# Side-chain edits in a minibinder against a Rhodospirillales putative acetyltransferase

The binder covered a surface of loops and adjoining helices on its target, a putative acetyltransferase from Rhodospirillales. Prolines, tyrosines, leucines and serines lay there among acidic residues. All structures and outcomes described here were computed, and none came from an assay.

Target sequence: MTETGITIAIEEKIAPEVKALLDASDAFFADLYPPESNHLVDVSALEAADVTFFVARISGRAVGCGGYLNKGQYGEIKRLFVGSEGRGRKVGRLLMQAIIDHAQQAKLPCLKLEMGPSQPEAEALYQSLGFAETGPFGDYREDPYSLFMEKTL

Starting binder, 93 residues: MSVEELAEEIKELVRMLVEKQGFLKDEPELQEEYIEAMGEAIRHDLRTAGSREEAKRKARRRVLSLVKEAIHKNPKLKKVGERALEKFEELFS

Co-folded model of the target and the binder:
């Protein structure tokens, strides 16, 4: 009976099930990291006009999300998260490709991100998409809990 | 010690920290994948660094991050974390 494909779509208004996914992500990372190392973005900030936010769905269920903030000189990737239902189905890669494609169409010169050094699978994904380690950007400072990466577009 | 032997020793510190904090304990295949991925990241650090000191710095930040995560989750792991960092320092001595 069921056929399921992964859909990736921009969401301007965060649906309740996506908010639940983000809340689960927040709880997970709050358990892993000290508060001073968490750089979580509020849900209402993801609905801002300068943010493009993507949701991945399987059979209508939100299984991952992520987006970027257009800062003019670069796009900053925000809130990339893949829930357990999306694990092993390349949802993270699909979300990242959608972000990259949209940022290229918007003529951004590069994408940047911050992540933790204990997330090697995400790091490998970013490296496979042409991201490389860089220094802190924007308001970020050097931090042993932070790894910064960028991709020229 | 070769880059490969050093990376394997550091990966075993990662394994110990992951197991002690119970990360992914209910999904052992995923736990092993995580440990292997950290090992590959450490190997990359060691192979691409321009000096032994840079290699040590990059690998150390990964181990340090795991130690602080372990202690955050369970403060009773403080001595385990300290011993892991001591063993890390010995590998580069």

At the start, binder helix 2 lay against target Ser118 and Pro120, while helix 3 ran from target Glu133 past Pro117 and Tyr145 to Leu32 and Tyr33. Each mutant was made from the running best and compared with it.

## K68H

K68H was predicted to render the binder more potent at binding the target. In helix 3, Lys68 had hydrogen-bonded to and rested against target Tyr145. His68 gave up the bond but touched target Pro34 as well as Tyr145, so a compact ring may have suited these cyclic side chains. Binder Arg61 also gained contact with target Pro117. The edit was carried forward.

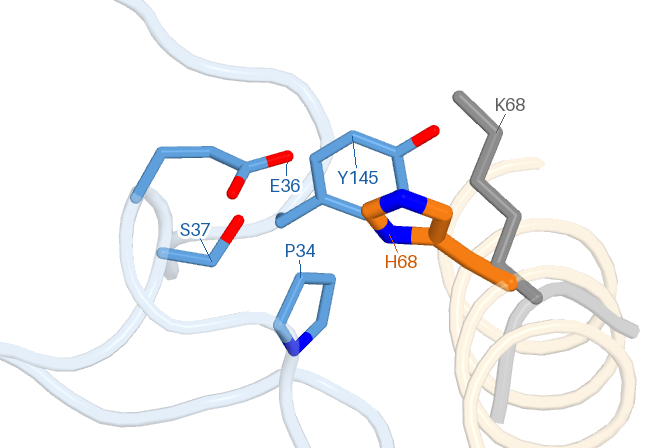
K68H, with the old side chain in gray, the new one in orange, and target Pro34, Glu36, Ser37 and Tyr145 in blue. Dashes in these pictures mark polar contacts in a single prediction; the description keeps to bonds found in a majority of the models.

## L24R and E33S

With L24R and E33S installed, the design was expected to prove a superior binder. The binder's loop residue Leu24 had lacked a stable partner, whereas Arg24 formed a salt bridge with target Glu121. In helix 2, Ser33 removed a negative charge from beside that same glutamate. Either edit could have improved the charge match, and both were kept.

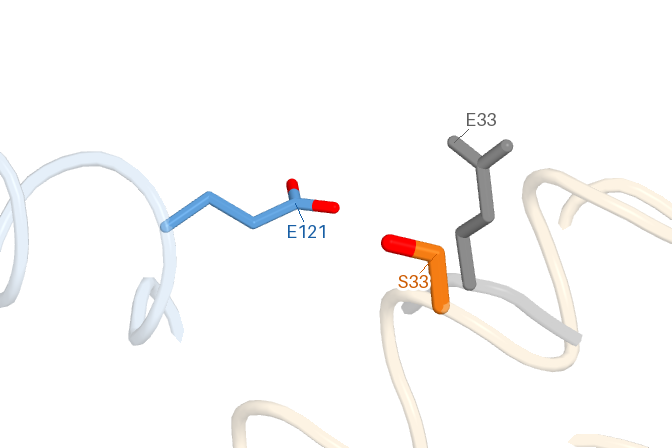
E33S beside target Glu121.

## E69L

In comparison to the running best, the binder carrying E69L showed a predicted loss of affinity. Glu69, in helix 3, had lain against target Leu32 and Tyr33 while hydrogen-bonding to Ser118. Leucine retained only the Leu32 contact, suggesting that hydrophobic bulk could not replace a polar tip. The edit was dropped.

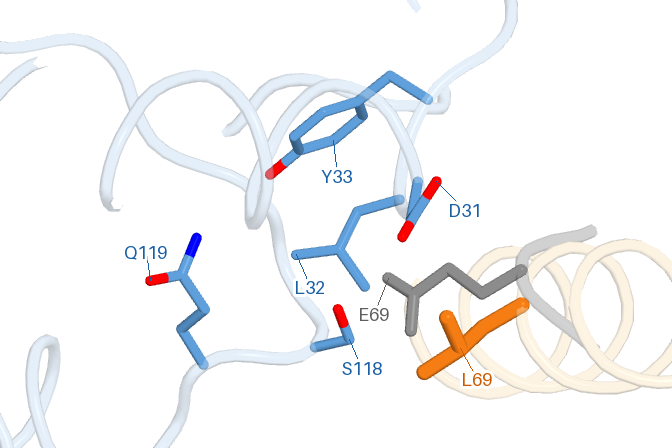
E69L among target Asp31, Leu32, Tyr33, Ser118 and Gln119.

## M38Q

M38Q rendered the binder far less potent in the predictions. Met38, in helix 2, had covered target Ser118 and Pro120, but glutamine held only Pro120. Binder Arg24 also lost its salt bridge, and Arg61 parted from target Pro117 and Leu147. A polar amide was probably a poor substitute for methionine in this packing role. Met38 stayed.

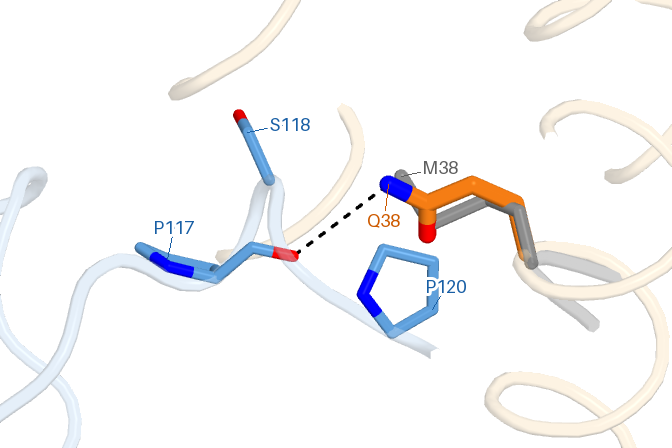
M38Q with target Pro117, Ser118 and Pro120.

## R62L and E69M

With R62L and E69M installed, the design was predicted to be a far inferior binder. Arg62, in helix 3, had bonded to the backbone of target Pro117 and paired with Glu123, while binder Glu69 had bonded to target Ser118. Nonpolar replacements would presumably forfeit these interactions, but the mutant could not be placed reliably on the target. Neither edit was kept.

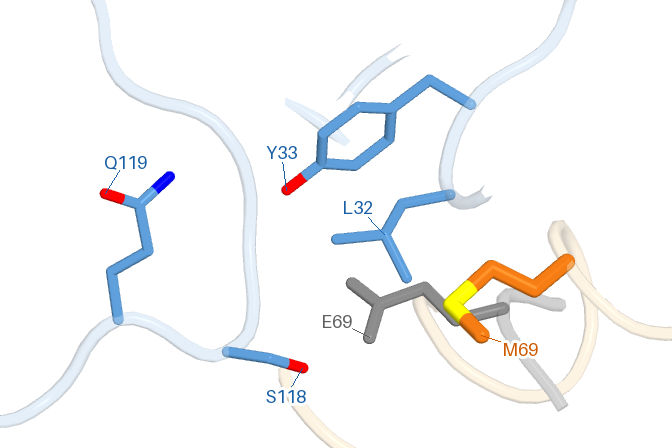
E69M with target Leu32, Tyr33, Ser118 and Gln119.

## L64Y and H72L

Relative to the running best, the mutant carrying L64Y and H72L showed a loss of computed affinity. In helix 3, His72 had nestled against target Tyr33 and Pro34, whereas leucine only grazed Asp31, Leu32 and Tyr33. Binder Leu64 had brushed target Pro144 and Tyr145, and tyrosine found no lasting contact. Looser packing at either position could have been responsible, and both edits were discarded.

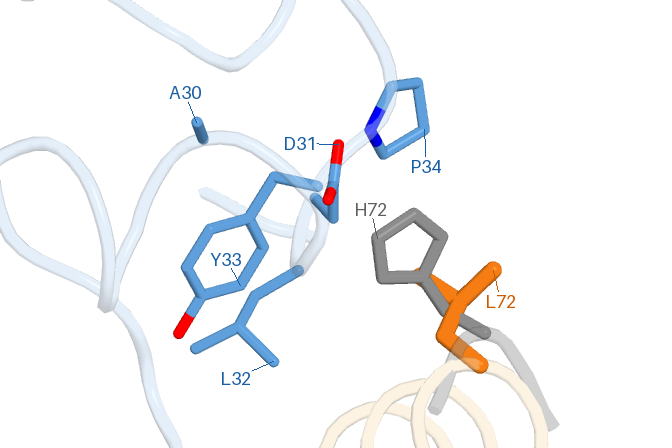
H72L along the target stretch from Ala30 to Pro34.

## R62E

R62E was predicted to render the binder much less potent. No dependable bound arrangement emerged. The edit reversed the charge that had paired with target Glu123 and removed the donor to the Pro117 backbone, so attraction plausibly gave way to repulsion. Arg62 was retained.

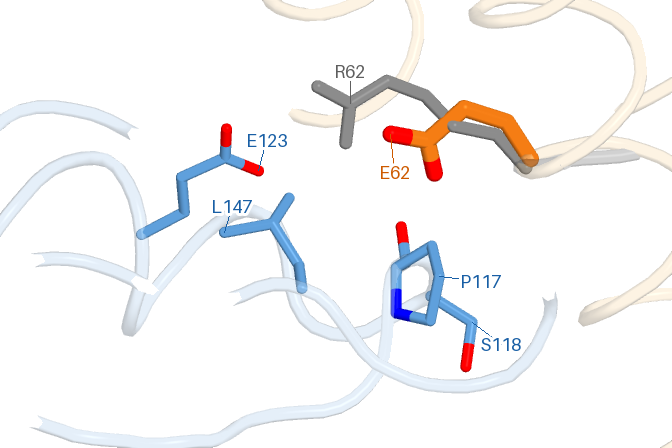
R62E laid onto the earlier design's pose, with target Pro117, Ser118, Glu123 and Leu147.

## Q21R and K79E

With Q21R and K79E installed, the design was modelled as a superior binder. Gln21, in helix 1, had made no steady contact, and Arg21 only skimmed target Leu32. Position 79, in helix 4, had no stable partner before or after. Elsewhere, binder Leu64 settled against target Tyr145, and binder His72 gained a hydrogen bond to the backbone of target Tyr33. The benefit may have been indirect and could not be assigned to either edit. Both were carried forward.

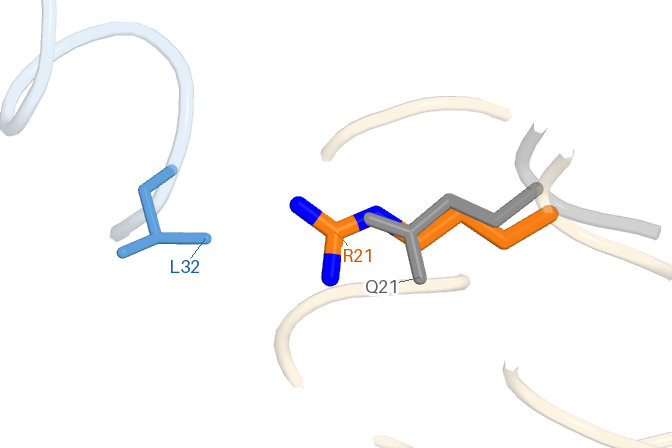
Q21R near target Leu32.

## R21Q and H68K

Compared with the running best, the binder carrying the reversions R21Q and H68K showed essentially no change in predicted affinity. Gln21 lost the light touch on target Leu32. Lys68 kept contact with target Pro34 and Tyr145 and added a hydrogen bond to Ser37. Histidine therefore seemed dispensable in this background, despite its earlier advantage. The running best kept Arg21 and His68.

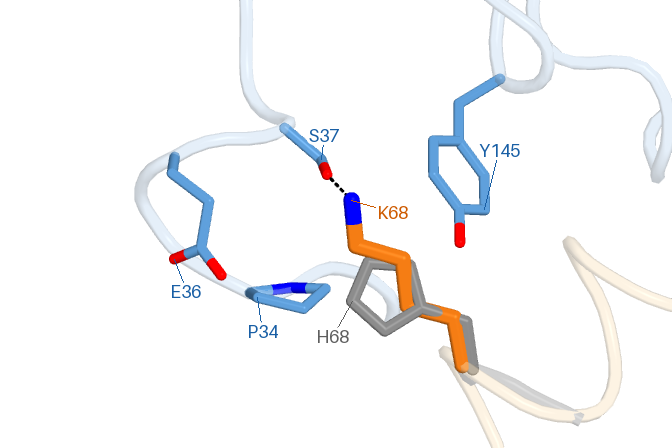
H68K with target Pro34, Glu36, Ser37 and Tyr145.

## S65P

S65P rendered the binder less potent, as computed. Ser65 had touched target Pro117, whereas proline met Leu32, Tyr33, Ser118 and Tyr145. Binder Arg62 gained a backbone hydrogen bond with target Ser118, but binder Glu69 lost its packing on target Leu32 and Tyr33, and binder Arg61 left target Leu147. Proline lacks a backbone amide hydrogen and may have distorted helix 3. The edit was dropped.

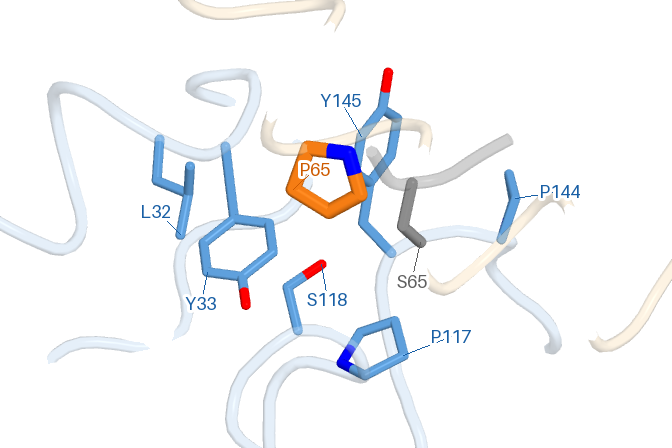
S65P amid target Leu32, Tyr33, Pro117, Ser118, Pro144 and Tyr145.

## M38Y and H72Y

With M38Y and H72Y installed, the design was expected to prove a greatly inferior binder. Tyr38 preserved methionine's contacts and, like binder Ser65, gained a hydrogen bond to target Ser118. Tyr72 stayed against target Tyr33 and Pro34 but lost histidine's bonds to the Ala30 and Tyr33 backbone. Binder Arg62 also lost its bond to target Pro117, and packing on target Pro144 and Leu147 lapsed. Either larger ring might have displaced helix 3, and neither was kept.

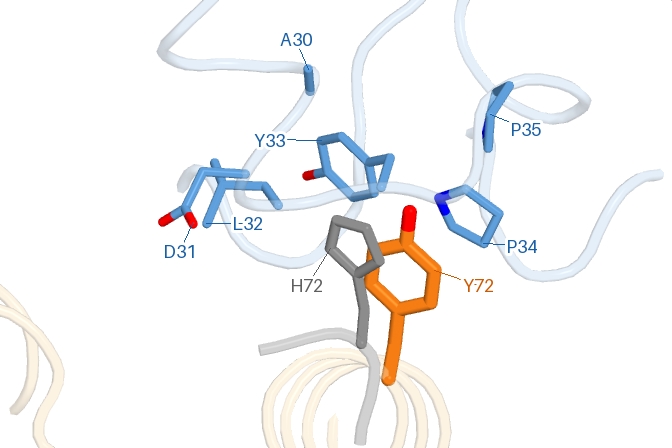
H72Y beside the target stretch from Ala30 to Pro35.

## R62F

Against the running best, the binder carrying R62F showed a large predicted loss of affinity. Its position on the target was uncertain. Phenylalanine offered bulk but could reproduce neither the salt bridge to target Glu123 nor the bond to Pro117. Together with R62E, this pointed to a need for arginine's charge and hydrogen-bond donors. The edit was discarded.

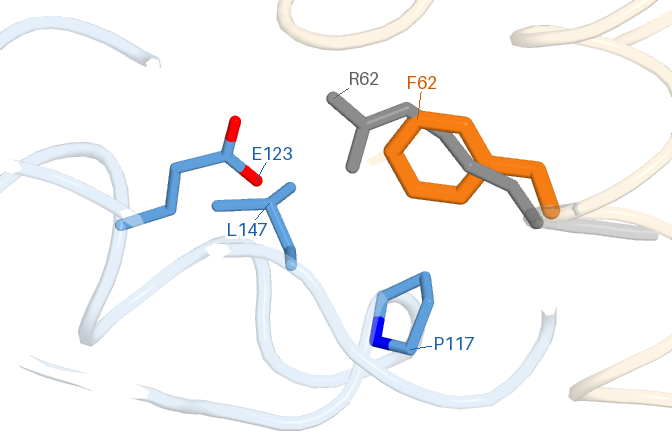
R62F superimposed on the earlier design's pose, with target Pro117, Glu123 and Leu147.

## E27S

E27S was predicted to leave the binder neither appreciably more nor less potent. This loop position had no persistent contact with the target as either glutamate or serine, which probably explained its tolerance. The running best was unchanged.

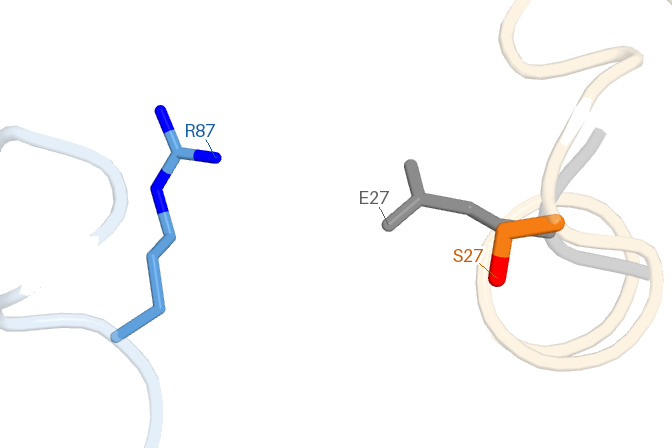
E27S shown with target Arg87.

## R57W and E69Q

With R57W and E69Q installed, the design was modelled as a roughly equivalent binder. In helix 3, Arg57 had lacked a steady partner, and tryptophan merely brushed target Glu142, Asp143 and Pro144. Gln69 lost target Tyr33 but retained the Leu32 contact and the Ser118 hydrogen bond. Binder Ser65 also bonded to Ser118, while binder Leu64 left target Pro144. Hydrogen bonding thus seemed more important than charge at position 69, although compensation by Trp57 remained possible. Neither edit was adopted.

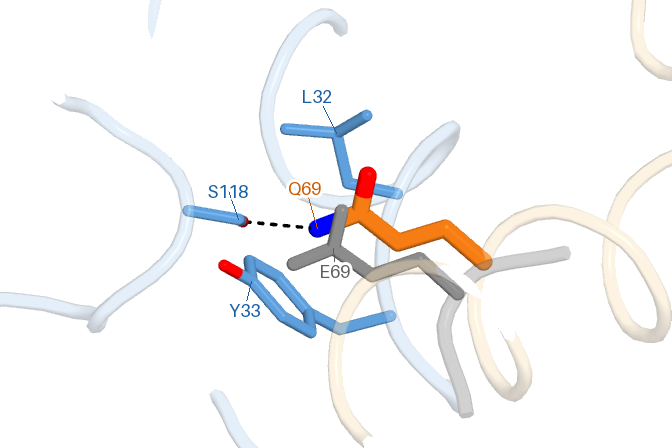
E69Q with target Leu32, Tyr33 and Ser118.

## A37S and M38R

In comparison to the running best, the mutant carrying A37S and M38R showed a steep loss of computed affinity. Both original helix 2 residues had rested on target Pro120, and Met38 also on Ser118. No reliable complex was obtained. Polar or charged groups probably suited the proline surface poorly, though the edits' separate effects were unknown. Both were dropped.

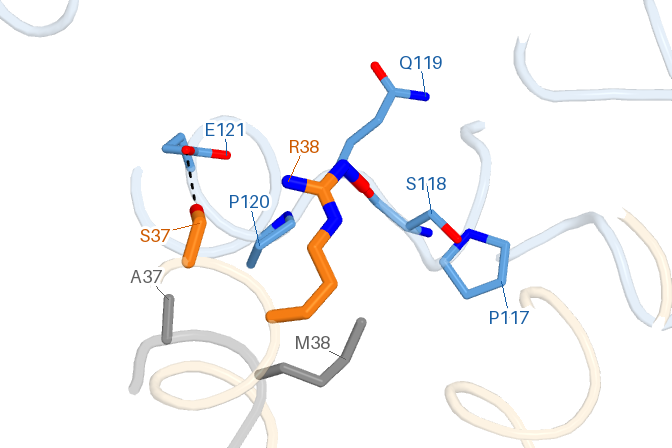
A37S and M38R along the target stretch from Pro117 to Glu121.

## H68L and E69A

H68L and E69A together were predicted to render the binder far less potent. Leu68 held target Tyr145 but lost Pro34, while Ala69 lost the bond to target Ser118 and made only glancing contacts. Binder Arg21 and Phe23 gained contacts around target Asp31 and Leu32, but the salt bridge to target Glu121 disappeared, as did packing by binder Arg61 on Pro117 and by Leu64 on Tyr145. The binder may have shifted across the site. Neither edit was kept.

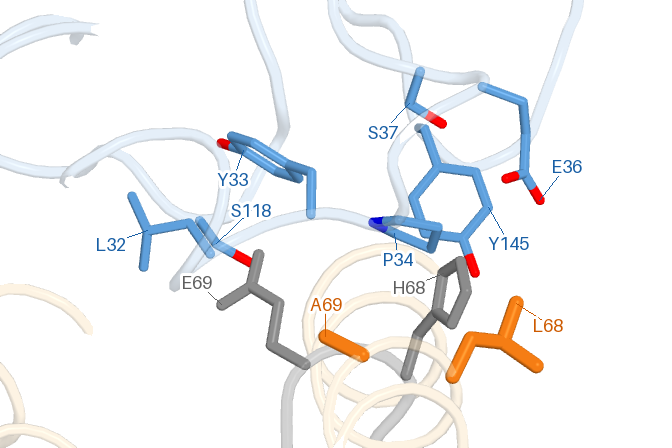
H68L and E69A with target Leu32, Tyr33, Pro34, Ser118 and Tyr145.

## E69S

With E69S installed, the design was expected to prove a far inferior binder. Serine bonded to the backbone of target Leu32 but gave up glutamate's packing and its bond to Ser118. New contacts from binder Arg21, Phe23 and Ser65 accompanied losses by binder Met38, Leu64 and His72. Polarity alone appeared insufficient without the length to span target Leu32 and Ser118. Glu69 stayed.

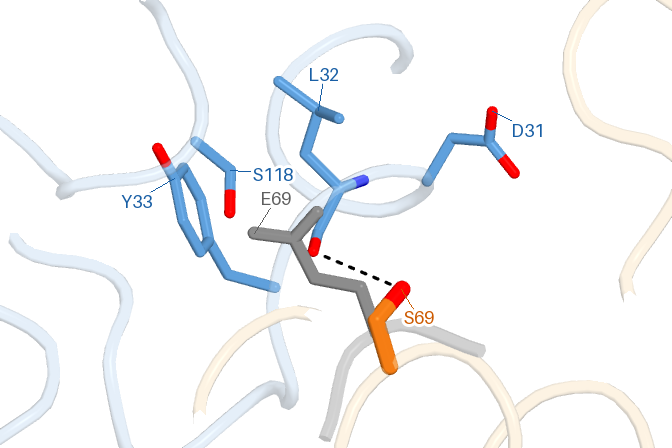
E69S among target Asp31, Leu32, Tyr33 and Ser118.

## The final design and the target's preferences

The overall best design carried Q21R, L24R, E33S, K68H and K79E. It was predicted to bind far better than the start, with a confidently modelled interface.

Final sequence: MSVEELAEEIKELVRMLVEKRGFRKDEPELQESYIEAMGEAIRHDLRTAGSREEAKRKARRRVLSLVHEAIHKNPKLKEVGERALEKFEELFS

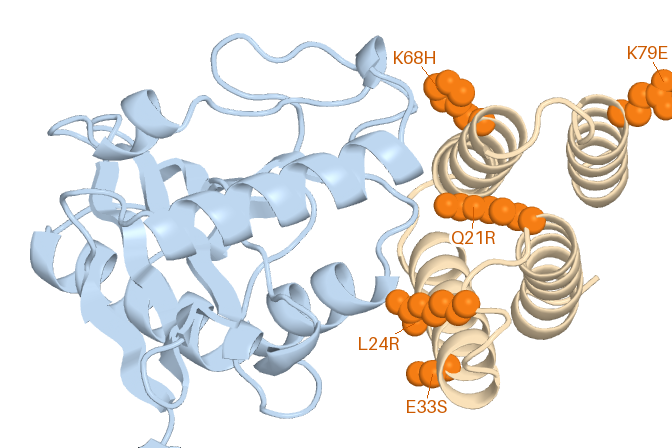
The final complex, with the target in pale blue, the binder in pale orange, and side chains that differ from the start as orange spheres.

The predictions favored a binder anchored around target Pro117, Ser118 and Pro120. They favored arginine at binder position 62 to engage target Glu123 and the Pro117 backbone, and flexible, nonpolar methionine at 38 to cover Ser118 and Pro120. At 69 they preferred a long polar side chain, glutamate or possibly glutamine, that lay on target Leu32 and reached Ser118.

Around this core, they favored a positive rather than negative charge near target Glu121, as provided by binder Arg24 with Ser33. Histidine at 72 appeared to suit the backbone of target Ala30 and Tyr33, while histidine at 68, or lysine in the later background, suited target Pro34 and Tyr145. Binder Tyr34 on target Ser118 and Pro120, and the salt bridges from binder Lys58 and Arg61 to target Glu133, were also present but never edited.

The predictions disfavored replacing Arg62, putting polar or bulkier residues at 38, using short or purely nonpolar ones at 69, and introducing proline at 65 within helix 3.